# Editing an antibody Fv against a Clostridiales protein

The target was the dinitrogenase iron-molybdenum cofactor protein from a Clostridiales bacterium.

Target sequence, whose residues carry no prefix: MIIAVASMKDQVAQHFGHCESFLLYNTDNSQTKNIPNPGHKPGFLPNFLGDQGVEVIIAGGMGVAAIEIFNSRNIQVITGAQGSALEAALAFSRGELDSTGAACEEHGH

Starting Fv, with heavy (H:) and light (L:) chains each numbered sequentially: VH: EVKLVESGGGLVAPGGSLKLSCAASGFTFEYSALSWVRQTPEKRLEWVAYIDYNGDQTYYPDTVKGRFTISRDNAKNTLYLQMSSLKSEDTAIYYCIRYLFDDTYWGQGTTLTVSS VL: DVLMTQTPLSLPVSLGDQASISCRSSQTLLDYYGDIYLEWYLQKPGQSPKLLIYRASNRASGVPDRFSGSGSGTDFTLKISRVEAEDLGVYYCFQSTEDTFTFGGGTKLEIK

Structure prediction before any mutation:
Amino acid sequence: MIIAVASMKDQVAQHFGHCESFLLYNTDNSQTKNIPNPGHKPGFLPNFLGDQGVEVIIAGGMGVAAIEIFNSRNIQVITGAQGSALEAALAFSRGELDSTGAACEEHGH
Amino acid sequence: EVKLVESGGGLVAPGGSLKLSCAASGFTFEYSALSWVRQTPEKRLEWVAYIDYNGDQTYYPDTVKGRFTISRDNAKNTLYLQMSSLKSEDTAIYYCIRYLFDDTYWGQGTTLTVSS
Amino acid sequence: DVLMTQTPLSLPVSLGDQASISCRSSQTLLDYYGDIYLEWYLQKPGQSPKLLIYRASNRASGVPDRFSGSGSGTDFTLKISRVEAEDLGVYYCFQSTEDTFTFGGGTKLEIK
């Protein structure tokens, strides 16, 4: 299983789209990889992360529209995470991290 | 250091063809979306092609659609622009552009002149 | 296509002045992430354009804090709090929210 964490200076980013990088943690071999956030365009990040084999995305927050696009790619979204990006990935891999379920509304709809 | 080096510009007659190249280094090429943007002699900037990280999605404005083809070779870290049916309006400096979430990187450009 | 209307076309200033440049889009620049993909570029003479502001209000790396971007929806503004000689050149706004990308017509910032 490959878990991605939206990261800012080794911490969980508080907004998915405003991170410096994605920390990818592979639970099968315990290896990590950092990918600079490549930006942008509708559908770019869910498609890109899916093509990297990502099955779970962890962030502090994410907008409802983005959550729906990730879910349509069969990528599970975990929001409400805080602290070390690596520790968040490890906690999830051990069943110790659950989503708060809150969606971030950054813009009025 | 991120580097984008365009090449292949020159003088071409109307109706001719030309292929531009952009050699990239200093970043993971296959993670990046890329574009070609041209600057006309009047100093207007015009986007002319976009390609996503794996080449599955390409976009063009109506002004070049059907005449220009963007492509990439991720094994060679190279972006291409194939241009055909060239018109005098295509005379411009052509820039290769790499997108990142908090920055964009532009090459120095290569010049295309379309003139009889 | 999204039309980007940039005003003024020329902005003469004295050094130390505040400068303000407007960019208006024909439709909203909000993407499905809830972000506004509006950028500002400066092209100094003899150079390629360089990014100043991304997502309407965020300064790119190395850009002085005298530059600020603001706006939402269709109306955007770039402000320079105190113009310096190195700020002279042509400013462009740019949108990349959909499958077509559009520059504004440019604003030449010059000494009056």
């Amino acid at each position: 299983m490959i878990i991605a964490v939206a990261s800012m200076k080794d911490q969980v980013a508080q907004h998915f789209g405003h991170c410096e990088s994605f920390l990818l943690y592979n639970t099968d071999n315990s290896q990590t990889k950092n990918i600079p956030n490549p930006g942008h365009k509708p559908g770019f990040l869910p498609n890109f992360l899916g093509d990297q084999g990502v099955e779970v995305i962890i962030a502090g927050g994410m907008g409802v529209a983005a959550i729906e696009i990730f879910n349509s790619r069969n990528i599970q979204v975990i929001t409400g995470a805080q602290g070390s990006a690596l520790e968040a990935a490890l906690a999830f891999s051990r069943g110790e991290l659950d989503s708060t379920g809150a969606a971030c509304e950054e813009h009025g709809h | 250091e991120v580097k984008l080096v365009e090449s292949g510009g020159g003088l071409v007659a109307p109706g001719g063809s030309l292929k531009l190249s952009c050699a990239a280094s200093g970043f993971t090429f296959e993670y990046s979306a890329l574009s070609w943007v041209r600057q006309t002699p009047e100093k207007r900037l015009e986007w002319v092609a976009y390609i996503d990280y794996n080449g599955d999605q390409t976009y063009y404005p109506d002004t070049v659609k059907g005449r220009f083809t963007i492509s990439r070779d991720n094994a060679k870290n190279t972006l291409y622009l194939q241009m055909s049916s060239l018109k005098s309006e295509d005379t411009a400096i052509y820039y290769c552009i790499r997108y990142l979430f908090d920055d964009t990187y532009w090459g120095q450009g290569t010049t295309l002149t379309v003139s009889s | 296509d999204v039309l980007m209307t940039q005003t003024p076309l020329s902005l003469p200033v004295s050094l130390g002045d505040q400068a303000s440049i407007s960019c208006r889009s024909s439709q909203t620049l909000l993407d499905y992430y809830g972000d506004i993909y509006l950028e500002w570029y400066l092209q100094k003479p003899g150079q390629s354009p360089k990014l100043l502001i991304y997502r309407a209000s965020n300064r790119a790396s190395g850009v002085p804090d005298r530059f600020s971007g603001s706006g939402s929806g269709t109306d955007f503004t770039l402000k320079i709090s105190r113009v310096e000689a190195e700020d002279l050149g042509v400013y462009y706004c740019f949108q990349s929210t959909e499958d077509t990308f559009t520059f504004g017509g440019g604003t030449k910032l010059e000494i009056k």

Nothing was measured in a lab; every structure and every outcome was a computed prediction.

## H:Y99H and L:T97M

Here's my read on H:Y99H with L:T97M: probably a gain in predicted affinity. H:His99 lay against His40, as the tyrosine had, and L:Met97, like the threonine, only grazed Pro42.

The differences appeared elsewhere. L:Ser96 gained a hydrogen bond to the His40 backbone and L:Asp99 a salt bridge to Lys41, while L:Tyr32 left Ile69 and L:Arg55 eased off His18. Perhaps the edits let light CDR3 settle against that target loop. This mutant became the working design.

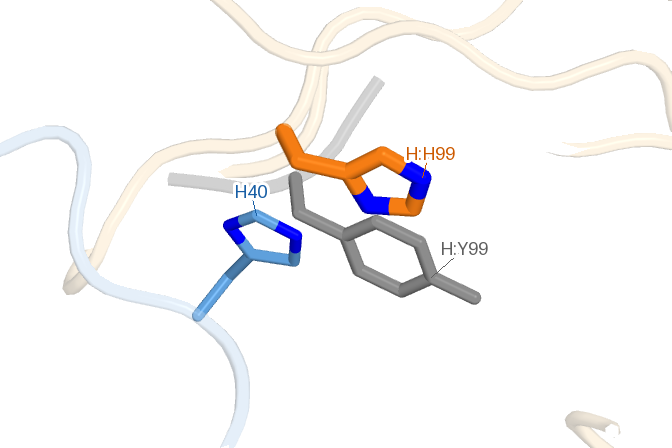
H:Y99H beside His40, with the old side chain gray, the new one orange and the target blue. These views use one predicted model apiece and draw its polar contacts as dashes; a bond that most other predictions lack is treated as absent in the text.

## H:F101H and L:Y37F

Consider H:F101H with L:Y37F, which tended to leave predicted binding alone. H:His101 gave up the phenylalanine's packing against Gly17 and His18, but hydrogen-bonded to the Cys19 backbone and kept the main-chain bonds to Asn37 and Gly39. L:Phe37 still covered His40, Lys41 and Pro42, suggesting that the ring mattered more than its hydroxyl. Neither edit was kept.

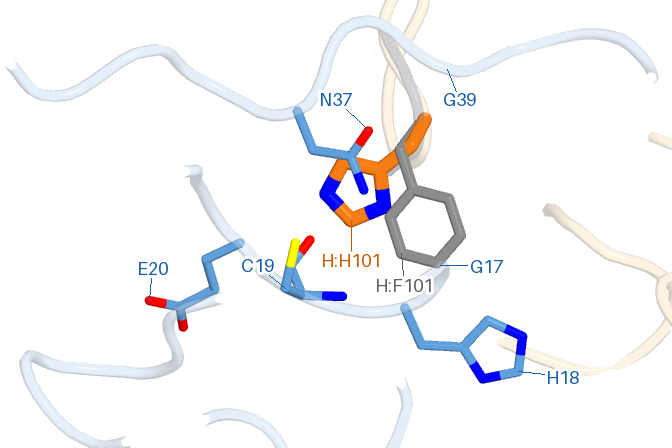
H:F101H among Gly17, His18, Cys19, Asn37 and Gly39.

## H:A33E and L:Y33D

Had the binder taken on H:A33E and L:Y33D, the expected result would have been a large loss of binding. H:Glu33 kept the alanine's contact with Phe44 and reached the His40 backbone. L:Asp33 traded the tyrosine's contact with Ile69 for hydrogen bonds to the backbone of Val64, Ala65 and Ala66.

So what was the cost? H:Tyr50 lost its hold on His40, and H:Phe101 its bond to Gly39. I suspected crowding by the glutamate, though the pair couldn't establish that. The working design stood.

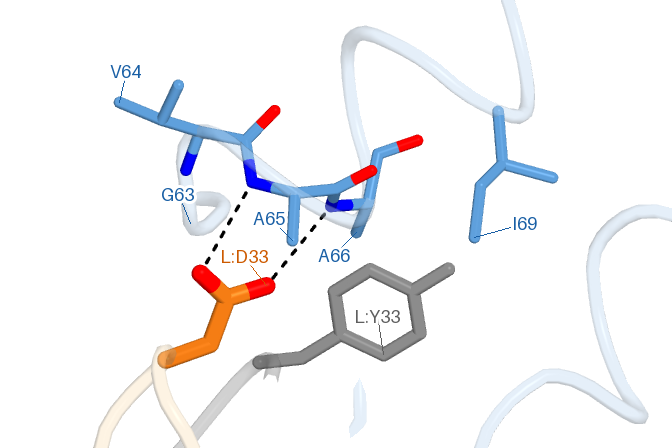
L:Y33D beside Gly63, Val64, Ala65, Ala66 and Ile69.

## H:Y50E and L:G34T

The binder bearing H:Y50E and L:G34T was predicted to engage the target far less tightly than the working design did. H:Tyr50 had hydrogen-bonded to His40 and leaned on both it and Lys41, whereas L:Gly34 had only brushed His107. The mutant couldn't be placed reliably on the target, so blaming the missing ring was only a guess. Both edits were dropped.

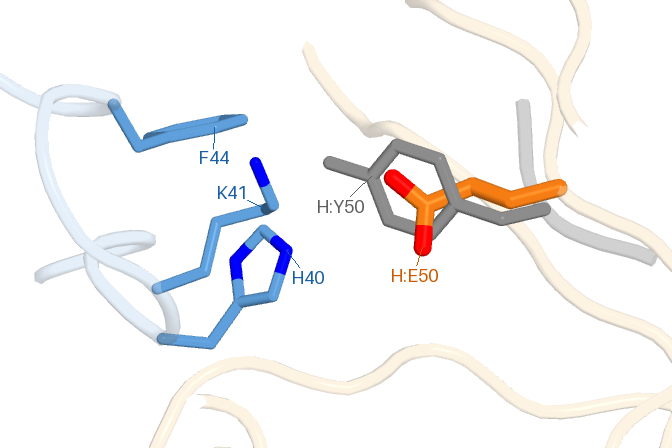
H:Y50E laid onto the earlier design's pose, near His40, Lys41 and Phe44.

## L:Y37T and L:F101T

L:Y37T with L:F101T was likely a large setback for modelled binding. L:Tyr37 had spanned His40 through Pro42, but the short threonine found no lasting partner. L:Thr101 replaced ring packing against Lys41 with a hydrogen bond. The pose shifted, and although new contacts formed elsewhere, H:Tyr50 and H:His99 both came off His40. I inferred that one or both rings had helped seat this loop, and the working design kept them.

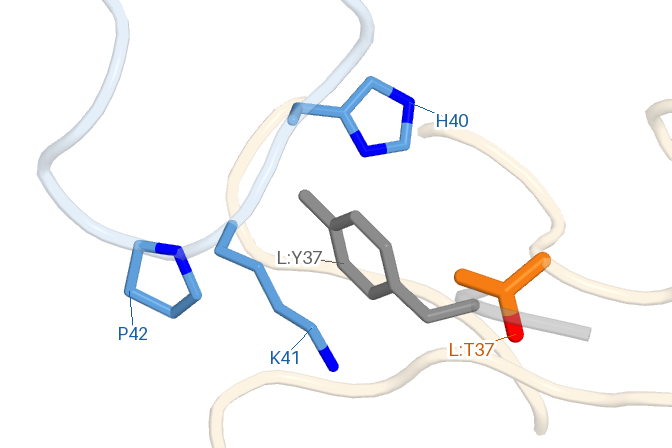
L:Y37T beside His40, Lys41 and Pro42.

## H:H99Y and H:L100D

My read on H:H99Y with H:L100D was a probable steep loss in predicted affinity. H:His99 had rested on His40, and H:Leu100 had skimmed the stretch from Pro36 to His40. No trustworthy pose emerged to show new contacts. Since the starting design had accommodated H:Tyr99, I suspected the aspartate, a charge that is costly to shield from water. Neither edit went forward.

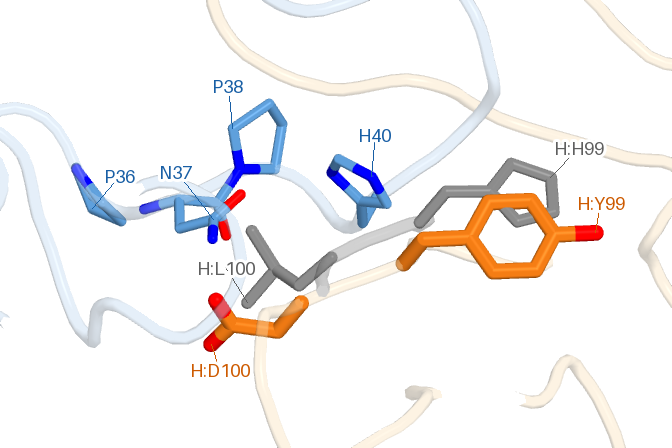
H:L100D and H:H99Y with Pro36, Asn37, Pro38 and His40.

## H:F101V and L:D35N

Consider H:F101V with L:D35N, which tended to worsen computed binding. H:Val101 held on to Asn37 but lost the packing against Gly17 and His18 and the main-chain bond to Gly39. L:Asn35 lost the aspartate's hydrogen bond to His18 and merely grazed Gly17. Both edits thus loosened the grip on His18, and new bonds from L:Arg55 to the target backbone apparently didn't compensate. The pair was set aside.

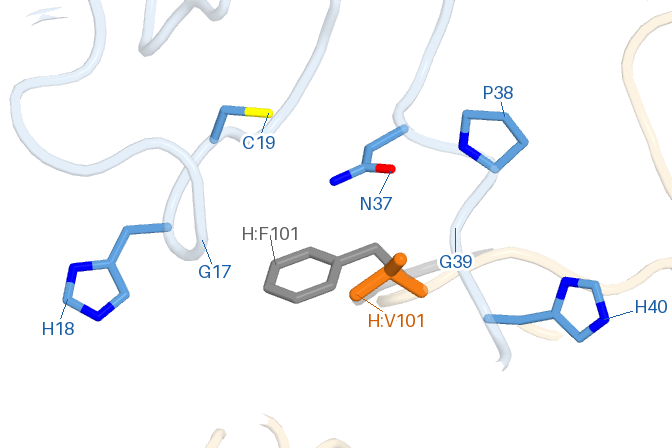
H:F101V among Gly17, His18, Asn37 and Gly39.

## H:Y53T and L:Y37D

Had the binder adopted H:Y53T and L:Y37D, the predicted result would have been far weaker binding. H:Tyr53 had lain against Phe44, Phe48 and Asp51, hydrogen-bonding to Asp51 and the Asn47 backbone, while L:Tyr37 had covered the His40 loop. Without those rings the Fv sat differently, with H:Thr53 at Pro36 and L:Asp37 bonded to His18 and His40. Small polar groups seemed poor substitutes for broad aromatic surfaces, and the working design stood.

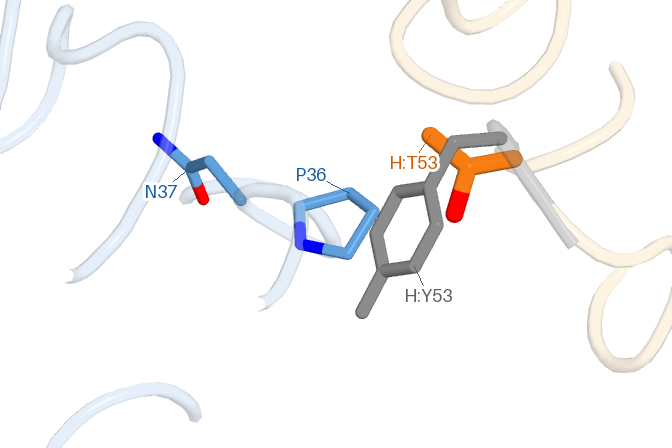
H:Y53T near Pro36 and Asn37, with the old binder laid onto the new pose.

## H:Y50L and L:Y32R

The binder bearing H:Y50L and L:Y32R was modelled as holding the target much less tightly than the working design. H:Leu50 kept none of the tyrosine's steady contacts with His40 and Lys41, and L:Arg32 only brushed Ala65, where its predecessor had packed. The bonds from H:Phe101 to Gly39 and from L:Ser96 to His40 also vanished. Hydrophobic bulk alone probably couldn't replace H:Tyr50. Both edits were discarded.

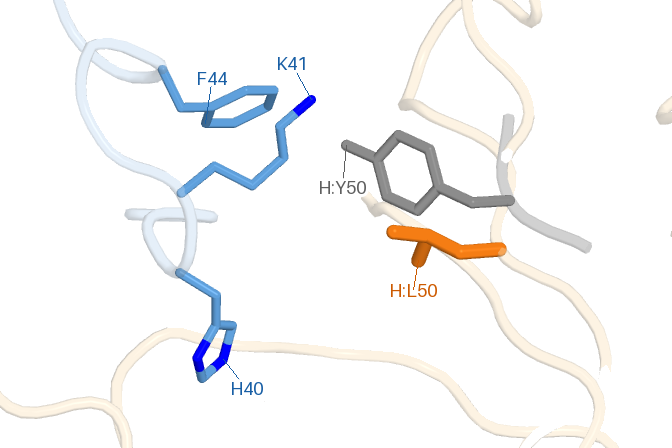
H:Y50L beside His40, Lys41 and Phe44.

## L:G34I and L:R55G

L:G34I with L:R55G was likely a major setback for predicted affinity. The old residues had made only glancing contact; afterward, L:Ile34 grazed Cys104 and Glu105, and L:Gly55 held nothing. Nearby, L:Tyr33 moved from Ala65 and Ile69 to Phe16 and Pro46. These contacts didn't explain so large a loss, though removing or adding glycine can reshape a loop. Neither edit was retained.

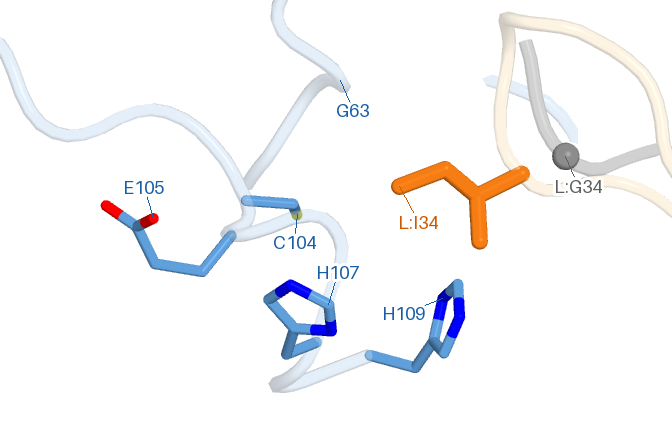
L:G34I near Gly63, Cys104, Glu105 and His107.

## H:Y53H and H:F101L

Here's my read on H:Y53H with H:F101L: probably a gain in computed affinity. H:His53 still met Phe44 and Phe48 and hydrogen-bonded to Asp51, though the bond to Asn47 was gone. H:Leu101 let go of Gly17 but preserved the packing against His18 and Asn37 and the main-chain bonds to Asn37 and Gly39.

No new contact accounted for the gain; perhaps somewhat smaller side chains did the same jobs with less strain. This mutant became the working design.

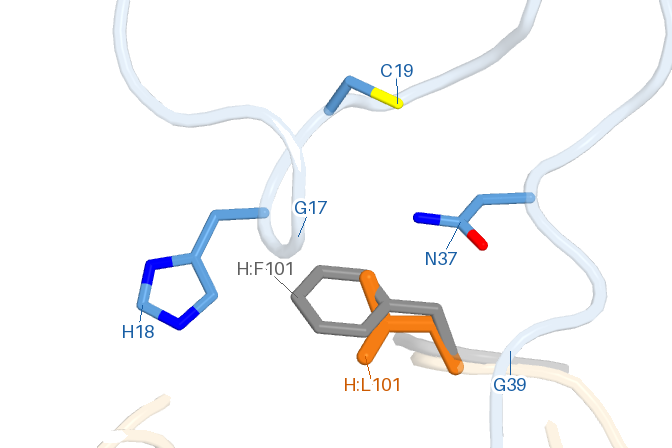
H:F101L among Gly17, His18, Cys19, Asn37 and Gly39.

## H:D102R and L:Y33D

Consider H:D102R with L:Y33D, which tended to improve predicted binding. H:Asp102 had lacked a steady partner, whereas the longer arginine reached Met8 and Glu20 and hydrogen-bonded to the His18 backbone. A positive charge plausibly suited the neighborhood of Glu20.

Where L:Tyr33 had simply rested on Ala65 and Ala66, L:Asp33 bonded to the backbone of Val64, Ala65 and Ala66. Those residues began a helix, where free backbone NH groups typically welcome a carboxylate. You saw the same bonds alongside H:A33E, which made that glutamate the likelier cause of the earlier loss. H:Arg102 and L:Asp33 both entered the working design.

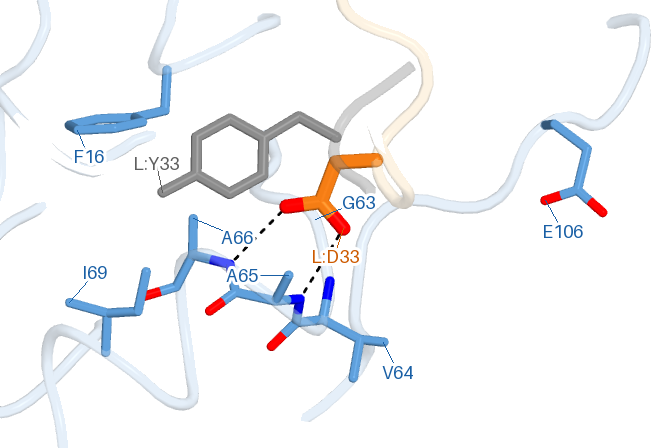
L:Y33D with Phe16, Gly63, Val64, Ala65 and Ala66.

## H:R102K and L:Y32R

Had the binder taken on H:R102K and L:Y32R, the expected result would have been no real change in binding. H:Lys102 lost the arginine's contacts, and L:Arg55 lost a hydrogen bond to His18. Meanwhile L:Arg32 stayed against Ala65 and added a salt bridge to Glu68. A loss and a gain may have cancelled, or neither mattered much. The working design was unchanged.

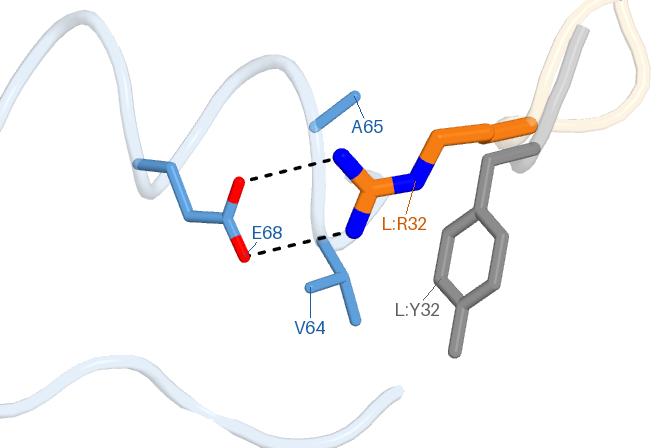
L:Y32R beside Val64, Ala65 and Glu68.

## H:H53F and L:S96D

The binder bearing H:H53F and L:S96D was predicted to engage the target far less tightly than the working design. H:Phe53 covered Phe44 and Phe48 but couldn't supply the histidine's hydrogen bond to Asp51. L:Asp96 lost the serine's bond to the His40 backbone, leaving a charge loosely beside that loop. Each edit removed a polar anchor, so either could have been responsible, and neither was kept.

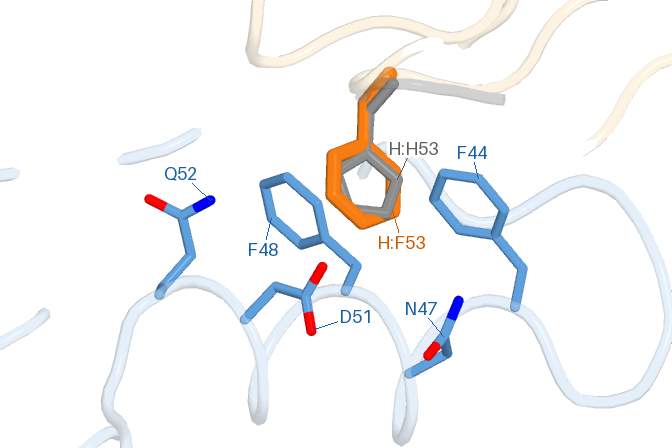
H:H53F among Phe44, Asn47, Phe48 and Asp51.

## L:Y32E and L:D33Y

L:Y32E with L:D33Y was likely a severe setback for computed binding. L:Glu32 touched Ala65 just as the tyrosine had, while the restored L:Tyr33 lay on Ala65 and Ala66 without the aspartate's backbone bonds. That fit the idea that capping the helix was valuable, although L:Glu32 might also have been repelled by Glu68. The working design stood.

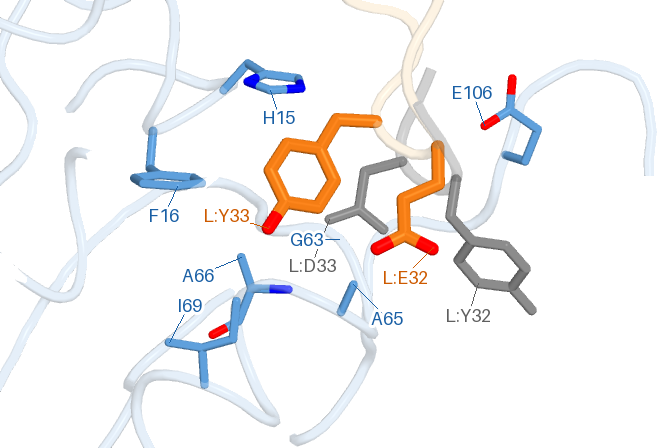
L:D33Y and L:Y32E near Gly63, Ala65, Ala66 and Ile69.

## H:H53W and L:D35H

My read on H:H53W with L:D35H was a probable large drop in predicted affinity. H:Trp53 retained both the aromatic packing and the bond to Asp51, but L:His35 lost the aspartate's bond to His18. Other contacts rearranged, with H:Leu101 losing Gly39 and L:Tyr32 losing Ala65. The bulky indole may have nudged the Fv, or the His18 bond may have been missed. Neither edit was carried forward.

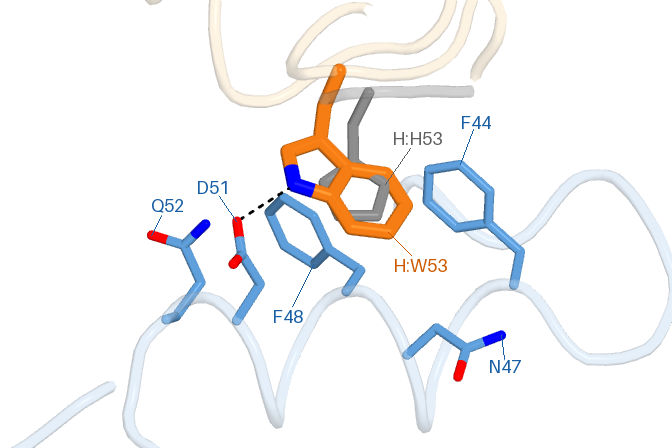
H:H53W among Phe44, Asn47, Phe48 and Asp51.

## The resulting design

The best design carried H:Y53H, H:Y99H, H:F101L, H:D102R, L:Y33D and L:T97M. It was predicted to bind far better than the start, through a confidently modelled interface.

Final sequence: VH: EVKLVESGGGLVAPGGSLKLSCAASGFTFEYSALSWVRQTPEKRLEWVAYIDHNGDQTYYPDTVKGRFTISRDNAKNTLYLQMSSLKSEDTAIYYCIRHLLRDTYWGQGTTLTVSS VL: DVLMTQTPLSLPVSLGDQASISCRSSQTLLDYDGDIYLEWYLQKPGQSPKLLIYRASNRASGVPDRFSGSGSGTDFTLKISRVEAEDLGVYYCFQSMEDTFTFGGGTKLEIK

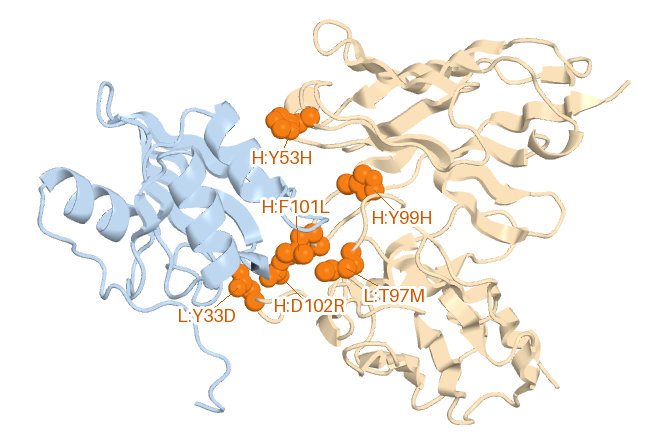
The whole final complex, with the target pale blue, the binder pale orange and the side chains that differ from the start as orange spheres.

## What this target wanted

Because the edits came in pairs, these preferences remained inferences. Above all, the predictions favored enclosing the target's His40 to Pro42 loop with rings: H:Tyr50, H:His99, L:Phe101 and L:Tyr37, where phenylalanine also appeared to serve. A hydrogen bond from L:Ser96 and a salt bridge from L:Asp99 completed that grip.

Beside Phe44, Phe48 and Asp51, they favored a compact ring that could hydrogen-bond, H:His53. Between His18 and Asn37, they favored H:Leu101, with its main chain bonded to Asn37 and Gly39. Charges did best with specific partners: L:Asp33 at the start of the Val64 helix, L:Asp35 at His18 and, less decisively, H:Arg102 near Glu20.

The predictions argued against replacing the rings around the His40 loop with non-aromatic side chains, or putting acids beside it in place of H:Ala33, H:Leu100 or L:Ser96. They also disfavored replacing L:Gly34 or giving up the hydrogen bonds from H:His53 and L:Asp35. New hydrogen bonds did not rescue predicted binding in mutants that disturbed the rings' hold on His40.